Designing a nanobody against ribosomal protein uL29

How can a binder hold a helical surface on which greasy side chains lie among charged ones? That was the problem posed by this site on uL29, a protein of the bacterial large ribosomal subunit. Methionine and phenylalanine offered surface to bury, but beside them stood lysine, arginine and glutamate, which are costly to take out of water unless they find a partner.

The target had this sequence: MKVTELRNYTDDELKRLLEEKKRRLMELRFQHAMGQLRNTSLIEETKRDIARVKTILRERELGIRR

The starting nanobody had this one: QVQLVESGGGLVQAGGSLRLSCAASGFTSRNYLLHWYRQAPGKEREWVAAIMAANGDTHYADSVKGRFTISRDNAKNTVYLQMNSLKPEDTAVYYCNVLEAKSGGRFEEYWGQGTQVTVSS

Every structure and binding outcome here was predicted by computer, and none was measured in an experiment. Residues were numbered sequentially along each chain, with no antibody scheme. A script chose the substitutions and made each variant from the best design so far, which I will call the baseline.

The first variant carried D57E, in the binder's CDR2, and was predicted to be about as effective a binder as the starting design. The aspartate had only grazed the target's M26, whereas the longer glutamate reached the target's R29 and formed a salt bridge. Perhaps that attraction did little more than repay the cost of ordering and partly dehydrating flexible side chains. The baseline stayed as it was.

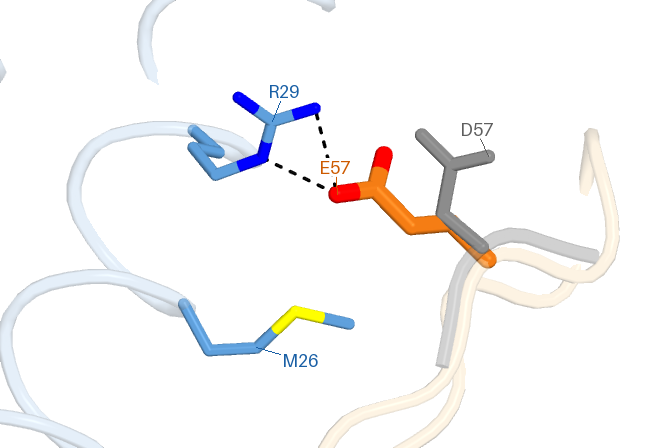
D57E is shown with the old side chain in gray, the new one in orange, and target residues M26 and R29 in blue. Here and below, any dashes link polar atoms that lie close in one sampled model; some don't hold up in repeat predictions, and the text doesn't count them.

With Y32W, in CDR1, the binder's modelled hold on the target was essentially unchanged. Tyrosine had made only glancing contact with the target's F30, and tryptophan, despite its larger ring system, did the same. The substitution was not kept.

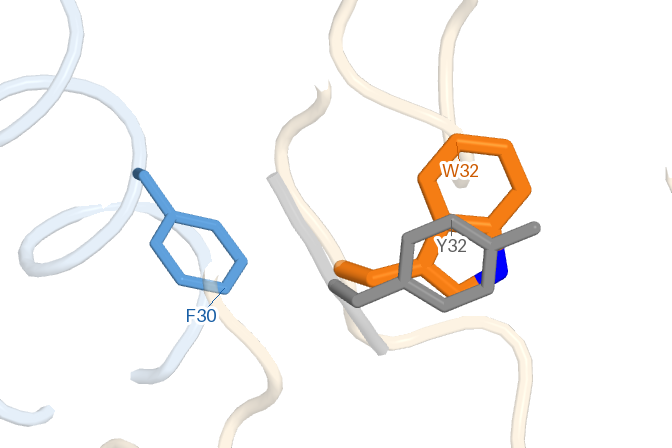
Y32W is shown beside the target's F30.

According to the prediction, I51V, in CDR2, made the binder better at holding the target. Both isoleucine and valine merely brushed the target's M26, and the gains appeared elsewhere: the binder's H59 settled against the target's K22, and the binder's Y60 made a backbone hydrogen bond to that same lysine. A slightly smaller side chain may have let this stretch of the binder sit differently. This variant became the baseline.

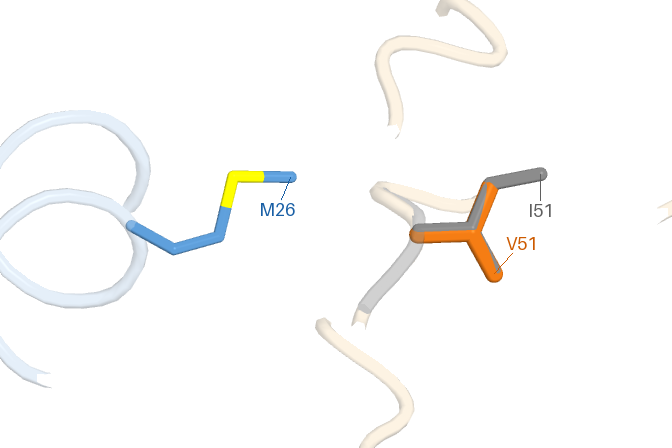
I51V is shown beside the target's M26.

With L33V/D57E/G105L, one substitution in each CDR, predicted binding came out far weaker than for the baseline. The binder's L33 had rested against the target's M26, E27 and F30. Its D57 by now formed a salt bridge with the target's R29, and its G105 just reached the target's Q36. The variant could not be placed reliably on the target, so there were no new contacts to read. Shortening the well-connected leucine was a plausible cause, but the three effects could not be separated. None was carried forward.

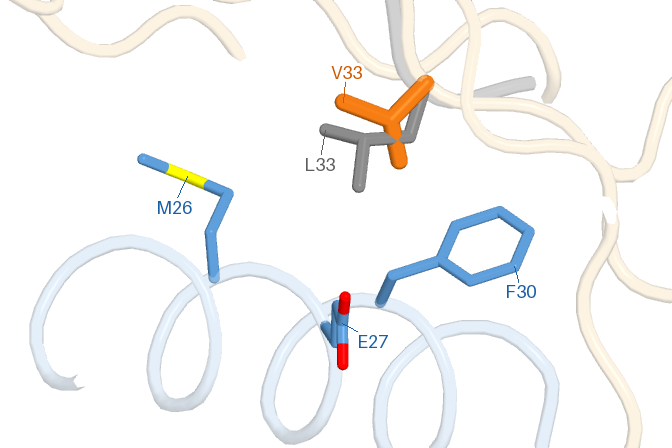
L33V is shown with the target's M26, E27 and F30.

N31Y/L99P/F107T was predicted to be a much weaker binder than the baseline, and was dropped. In CDR1, N31 had lain against the target's M34. In CDR3, L99 had met the target's F30, while F107 had covered the target's F30, Q31 and Q36. No trustworthy complex emerged for the variant. Proline restricts the backbone, threonine offers far less surface than phenylalanine, and tyrosine needs more room than asparagine, so any of them might have contributed.

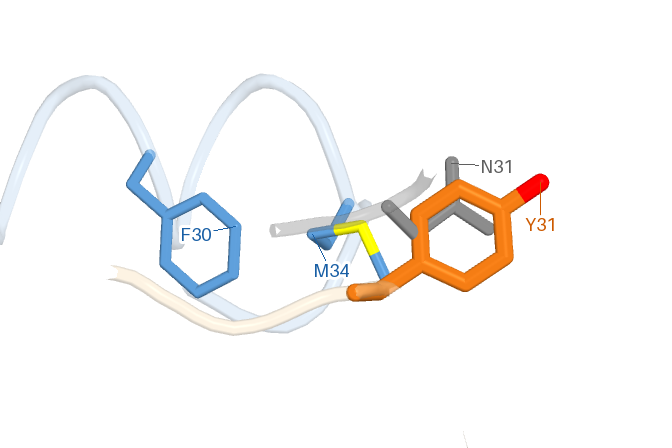
N31Y is shown with the target's F30 and M34.

With H35Q/A50M/M52F, the computed hold on the target loosened greatly. The binder's H35, in CDR1, had been hydrogen-bonded to the target's E27. In CDR2, A50 had sat against the target's M26, and M52 against the target's M26, R29 and F30. The variant's position on the target was too uncertain to interpret. Crowding around the target's methionine or a disturbed hydrogen bond could have been responsible, and the baseline stood.

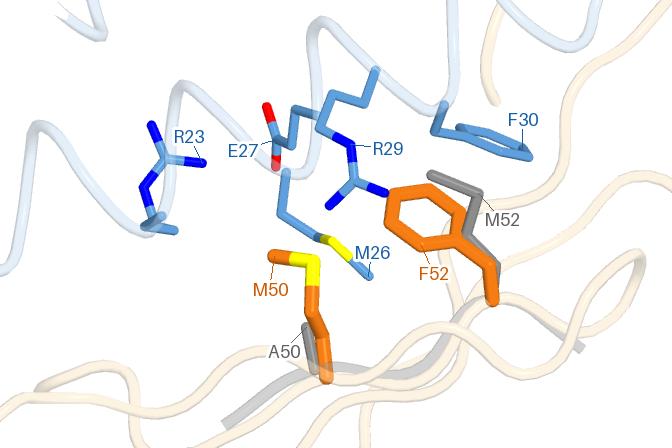
M52F and A50M are overlaid on the earlier design's complex, with the target's R23, M26, E27, R29 and F30.

The prediction for L33F alone was a binder far worse at holding the target. Where the CDR1 leucine had fitted against the target's M26, E27 and F30, phenylalanine gave no dependable arrangement. Both residues are hydrophobic, so I would infer that size and shape mattered here, a reading consistent with the earlier variant that had valine at this position. Leucine stayed.

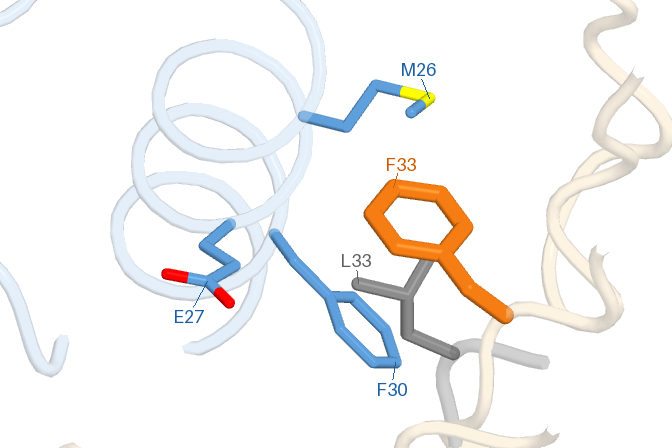
L33F is shown with the target's M26, E27 and F30.

With L99V, in CDR3, computed binding came out stronger than for the baseline. The leucine had leaned on the target's F30, and the valine did so too, so the contacts did not explain the gain. Valine is shorter and has fewer conformations to give up on binding, which may have helped. The baseline now carried I51V/L99V.

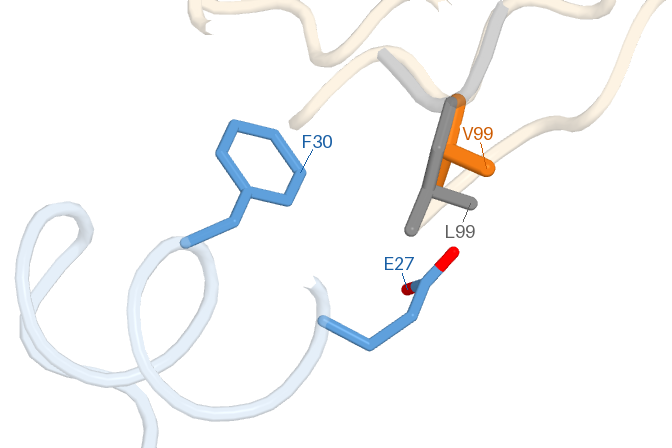
L99V is shown with the target's E27 and F30.

As a variant of that baseline, H59F, in CDR2, was predicted to be a far weaker binder. The histidine had lain against the target's K22 and M26, but with phenylalanine no binding arrangement could be trusted. Phenylalanine keeps a flat ring while giving up the nitrogens that make hydrogen bonds, and a wholly nonpolar group may have been a poor neighbor for the lysine. It was not retained.

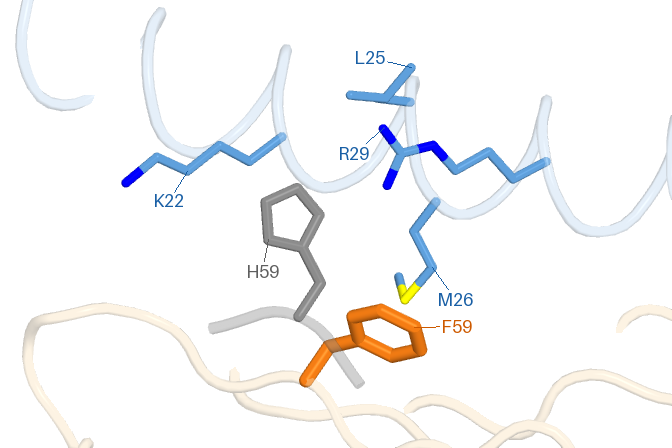
H59F is shown with the target's K22, L25, M26 and R29.

With D57S, also in CDR2, the predicted hold loosened. The aspartate's salt bridge to the target's R29 disappeared, and the serine only skimmed the target's M26. The binder's H59 gained a hydrogen bond to that arginine but left the target's K22, and the backbone hydrogen bond between the binder's Y60 and the lysine was lost as well. Removing the acid seemed to have reorganized the neighboring contacts at the lysine's expense. The baseline kept its aspartate.

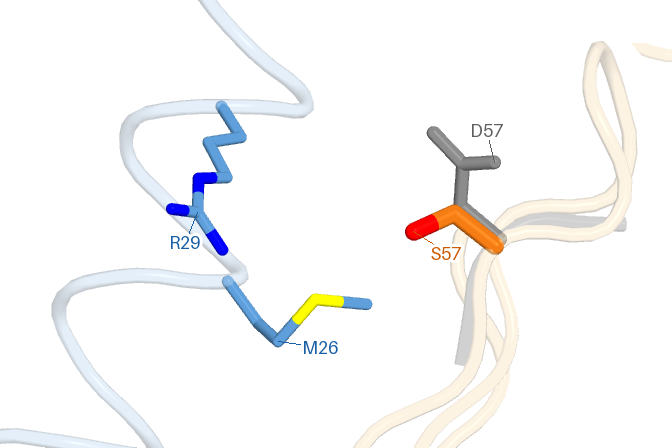
D57S is shown with the target's M26 and R29.

According to the prediction, M52E/A101Y/E109D made the binder much worse at holding the target. The binder's M52 had spanned the target's M26, R29 and F30. In CDR3, A101 had nestled against the target's M34, while E109 had made no lasting contact. The variant found no convincing placement and was set aside. A charge on a largely greasy patch, or a large ring where a methyl group had been, could have done the damage, though neither was tested alone.

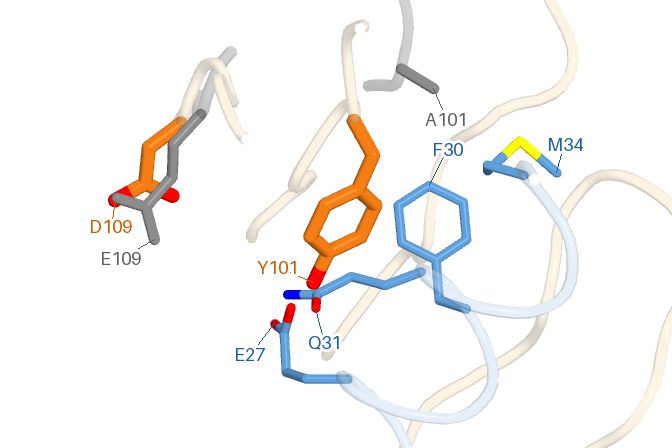
A101Y and E109D are overlaid on the earlier design's complex, with the target's E27, F30, Q31 and M34.

With Y32L, in CDR1, modelled binding came out far weaker than for the baseline. Leucine, like tyrosine, scarcely met the target's F30. Elsewhere, however, the binder's H35 lost its hydrogen bond to the target's E27, and the binder's H59 traded its contact with the target's K22 for a hydrogen bond to the target's R29. Since tryptophan had been tolerated earlier, an aromatic ring here may have supported the shape of the binding surface. Tyrosine was kept.

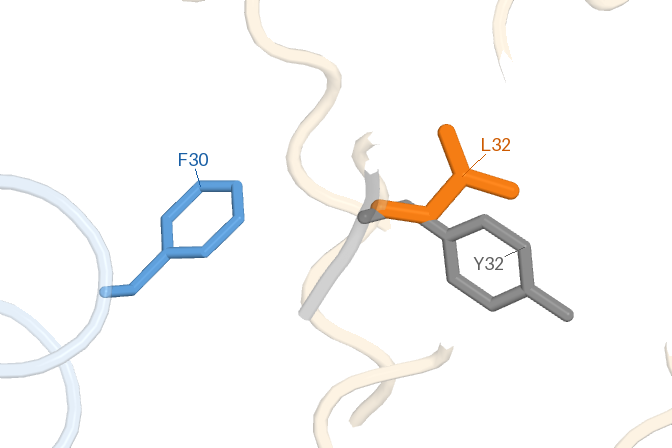
Y32L is shown beside the target's F30.

The H59E variant was predicted to be a stronger binder than the baseline. Glutamate preserved the histidine's contacts with the target's K22 and M26, and added a salt bridge to the lysine. Set beside the result for phenylalanine, this suggested that the position suited a side chain with some carbon for packing and a polar tip, preferably a negative one. H59E joined I51V and L99V in the baseline.

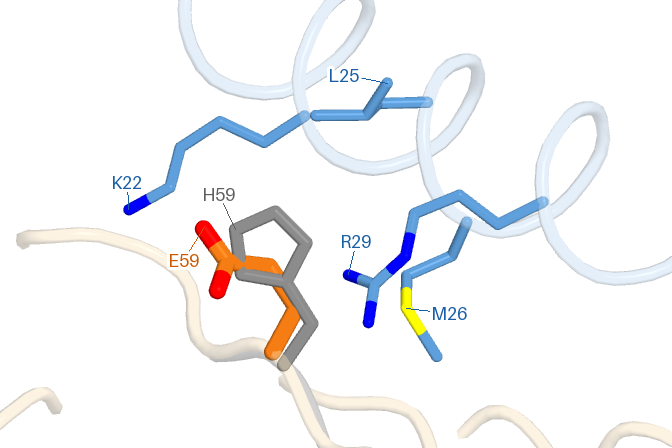
H59E is shown with the target's K22, L25, M26 and R29.

With A50R, in CDR2, the binder's modelled hold on the target loosened sharply. The alanine's methyl group had been tucked against the target's M26, and with arginine the complex was too uncertain to read. There was probably little room for a long side chain, let alone a charged one, which would also fit the earlier variant with methionine here. Alanine remained.

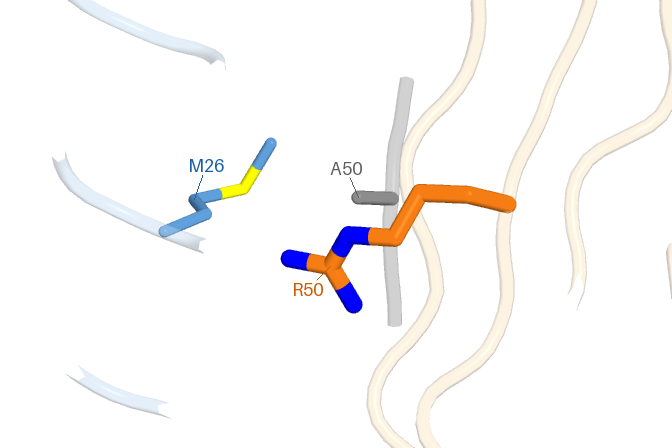
A50R is shown beside the target's M26.

According to the prediction, V51I/M52I/D57E, all in CDR2, made the binder better at holding the target. Position 51 returned to isoleucine and still only brushed the target's M26. The binder's I52 covered the target's M26, R29 and F30, as methionine had. The binder's E57 gave up the aspartate's salt bridge and made only faint contact with the target's M26 and R29, while the binder's H35 lost its packing against the target's E27 but kept the hydrogen bond. These contacts did not account for the gain. The stiffer isoleucine at 52 might have helped, but no single substitution could be credited, and all three entered the baseline.

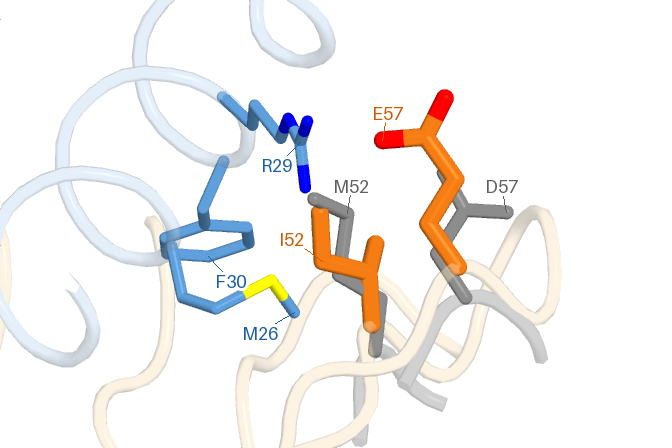
M52I and D57E are shown with the target's M26, R29 and F30.

With Y32N/I51L/A101P, one substitution in each CDR, computed binding came out weaker than for the baseline. The binder's N32 and L51 stayed at the fringes of the target's F30 and M26 respectively, like their predecessors. Proline kept the alanine's contact with the target's M34 and added one with the target's F30, but the binder's L33 no longer rested on the target's M26. Losing the ring at 32 may again have unsettled the surface, though the effects could not be told apart. None was kept.

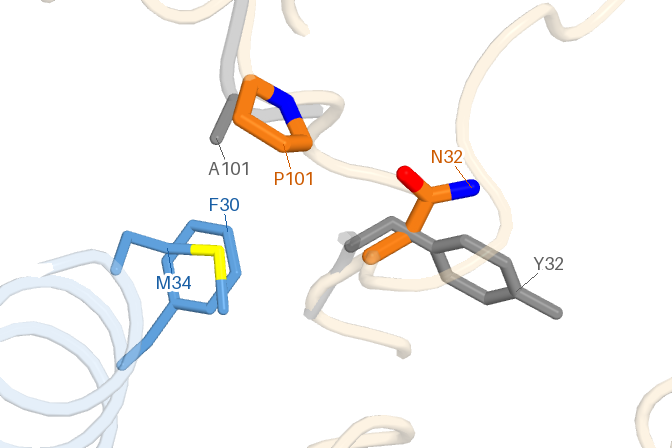
A101P and Y32N are shown with the target's F30 and M34.

The best design overall therefore differed from the start by M52I/D57E/H59E/L99V. It was predicted to bind far better than the starting nanobody, through a confidently modelled interface.

Its sequence was: QVQLVESGGGLVQAGGSLRLSCAASGFTSRNYLLHWYRQAPGKEREWVAAIIAANGETEYADSVKGRFTISRDNAKNTVYLQMNSLKPEDTAVYYCNVVEAKSGGRFEEYWGQGTQVTVSS

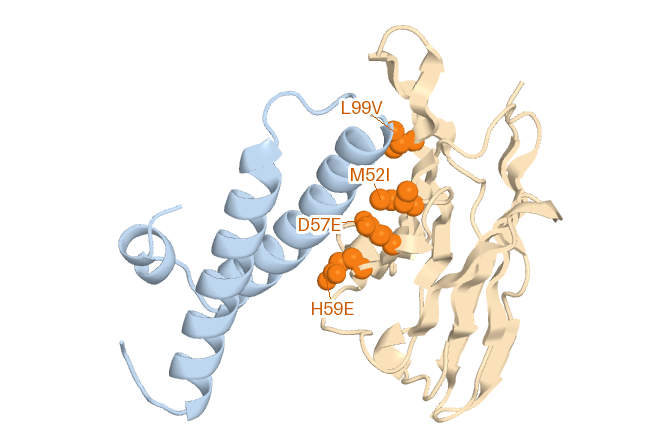
The whole final complex is shown with the target in pale blue, the binder in pale orange, and the side chains that differ from the start as orange spheres.

What, then, did this target want from a binder? The predictions favored closely fitted nonpolar side chains around the target's M26 and F30: on the binder, leucine at 33, alanine at 50, isoleucine or methionine at 52, and valine at 99. The binder's F107 extended that cover to the target's Q31 and Q36, its N31 and A101 met the target's M34, and its framework residues Y37 and W47 lay against the target's R23. Around this core, the predictions favored polar partners: glutamate at 59 for the target's K22, histidine at 35 for the target's E27, and an acid at 57 near the target's R29. They also favored an aromatic ring at the binder's position 32, despite its slight contact. They argued against phenylalanine at 33 or 59, a long side chain at 50 and serine at 57, and, less certainly because these came only in combinations, against a ring or a charge at 52, proline at 99, bulk at 31 or 101, and smaller residues at 33 or 107.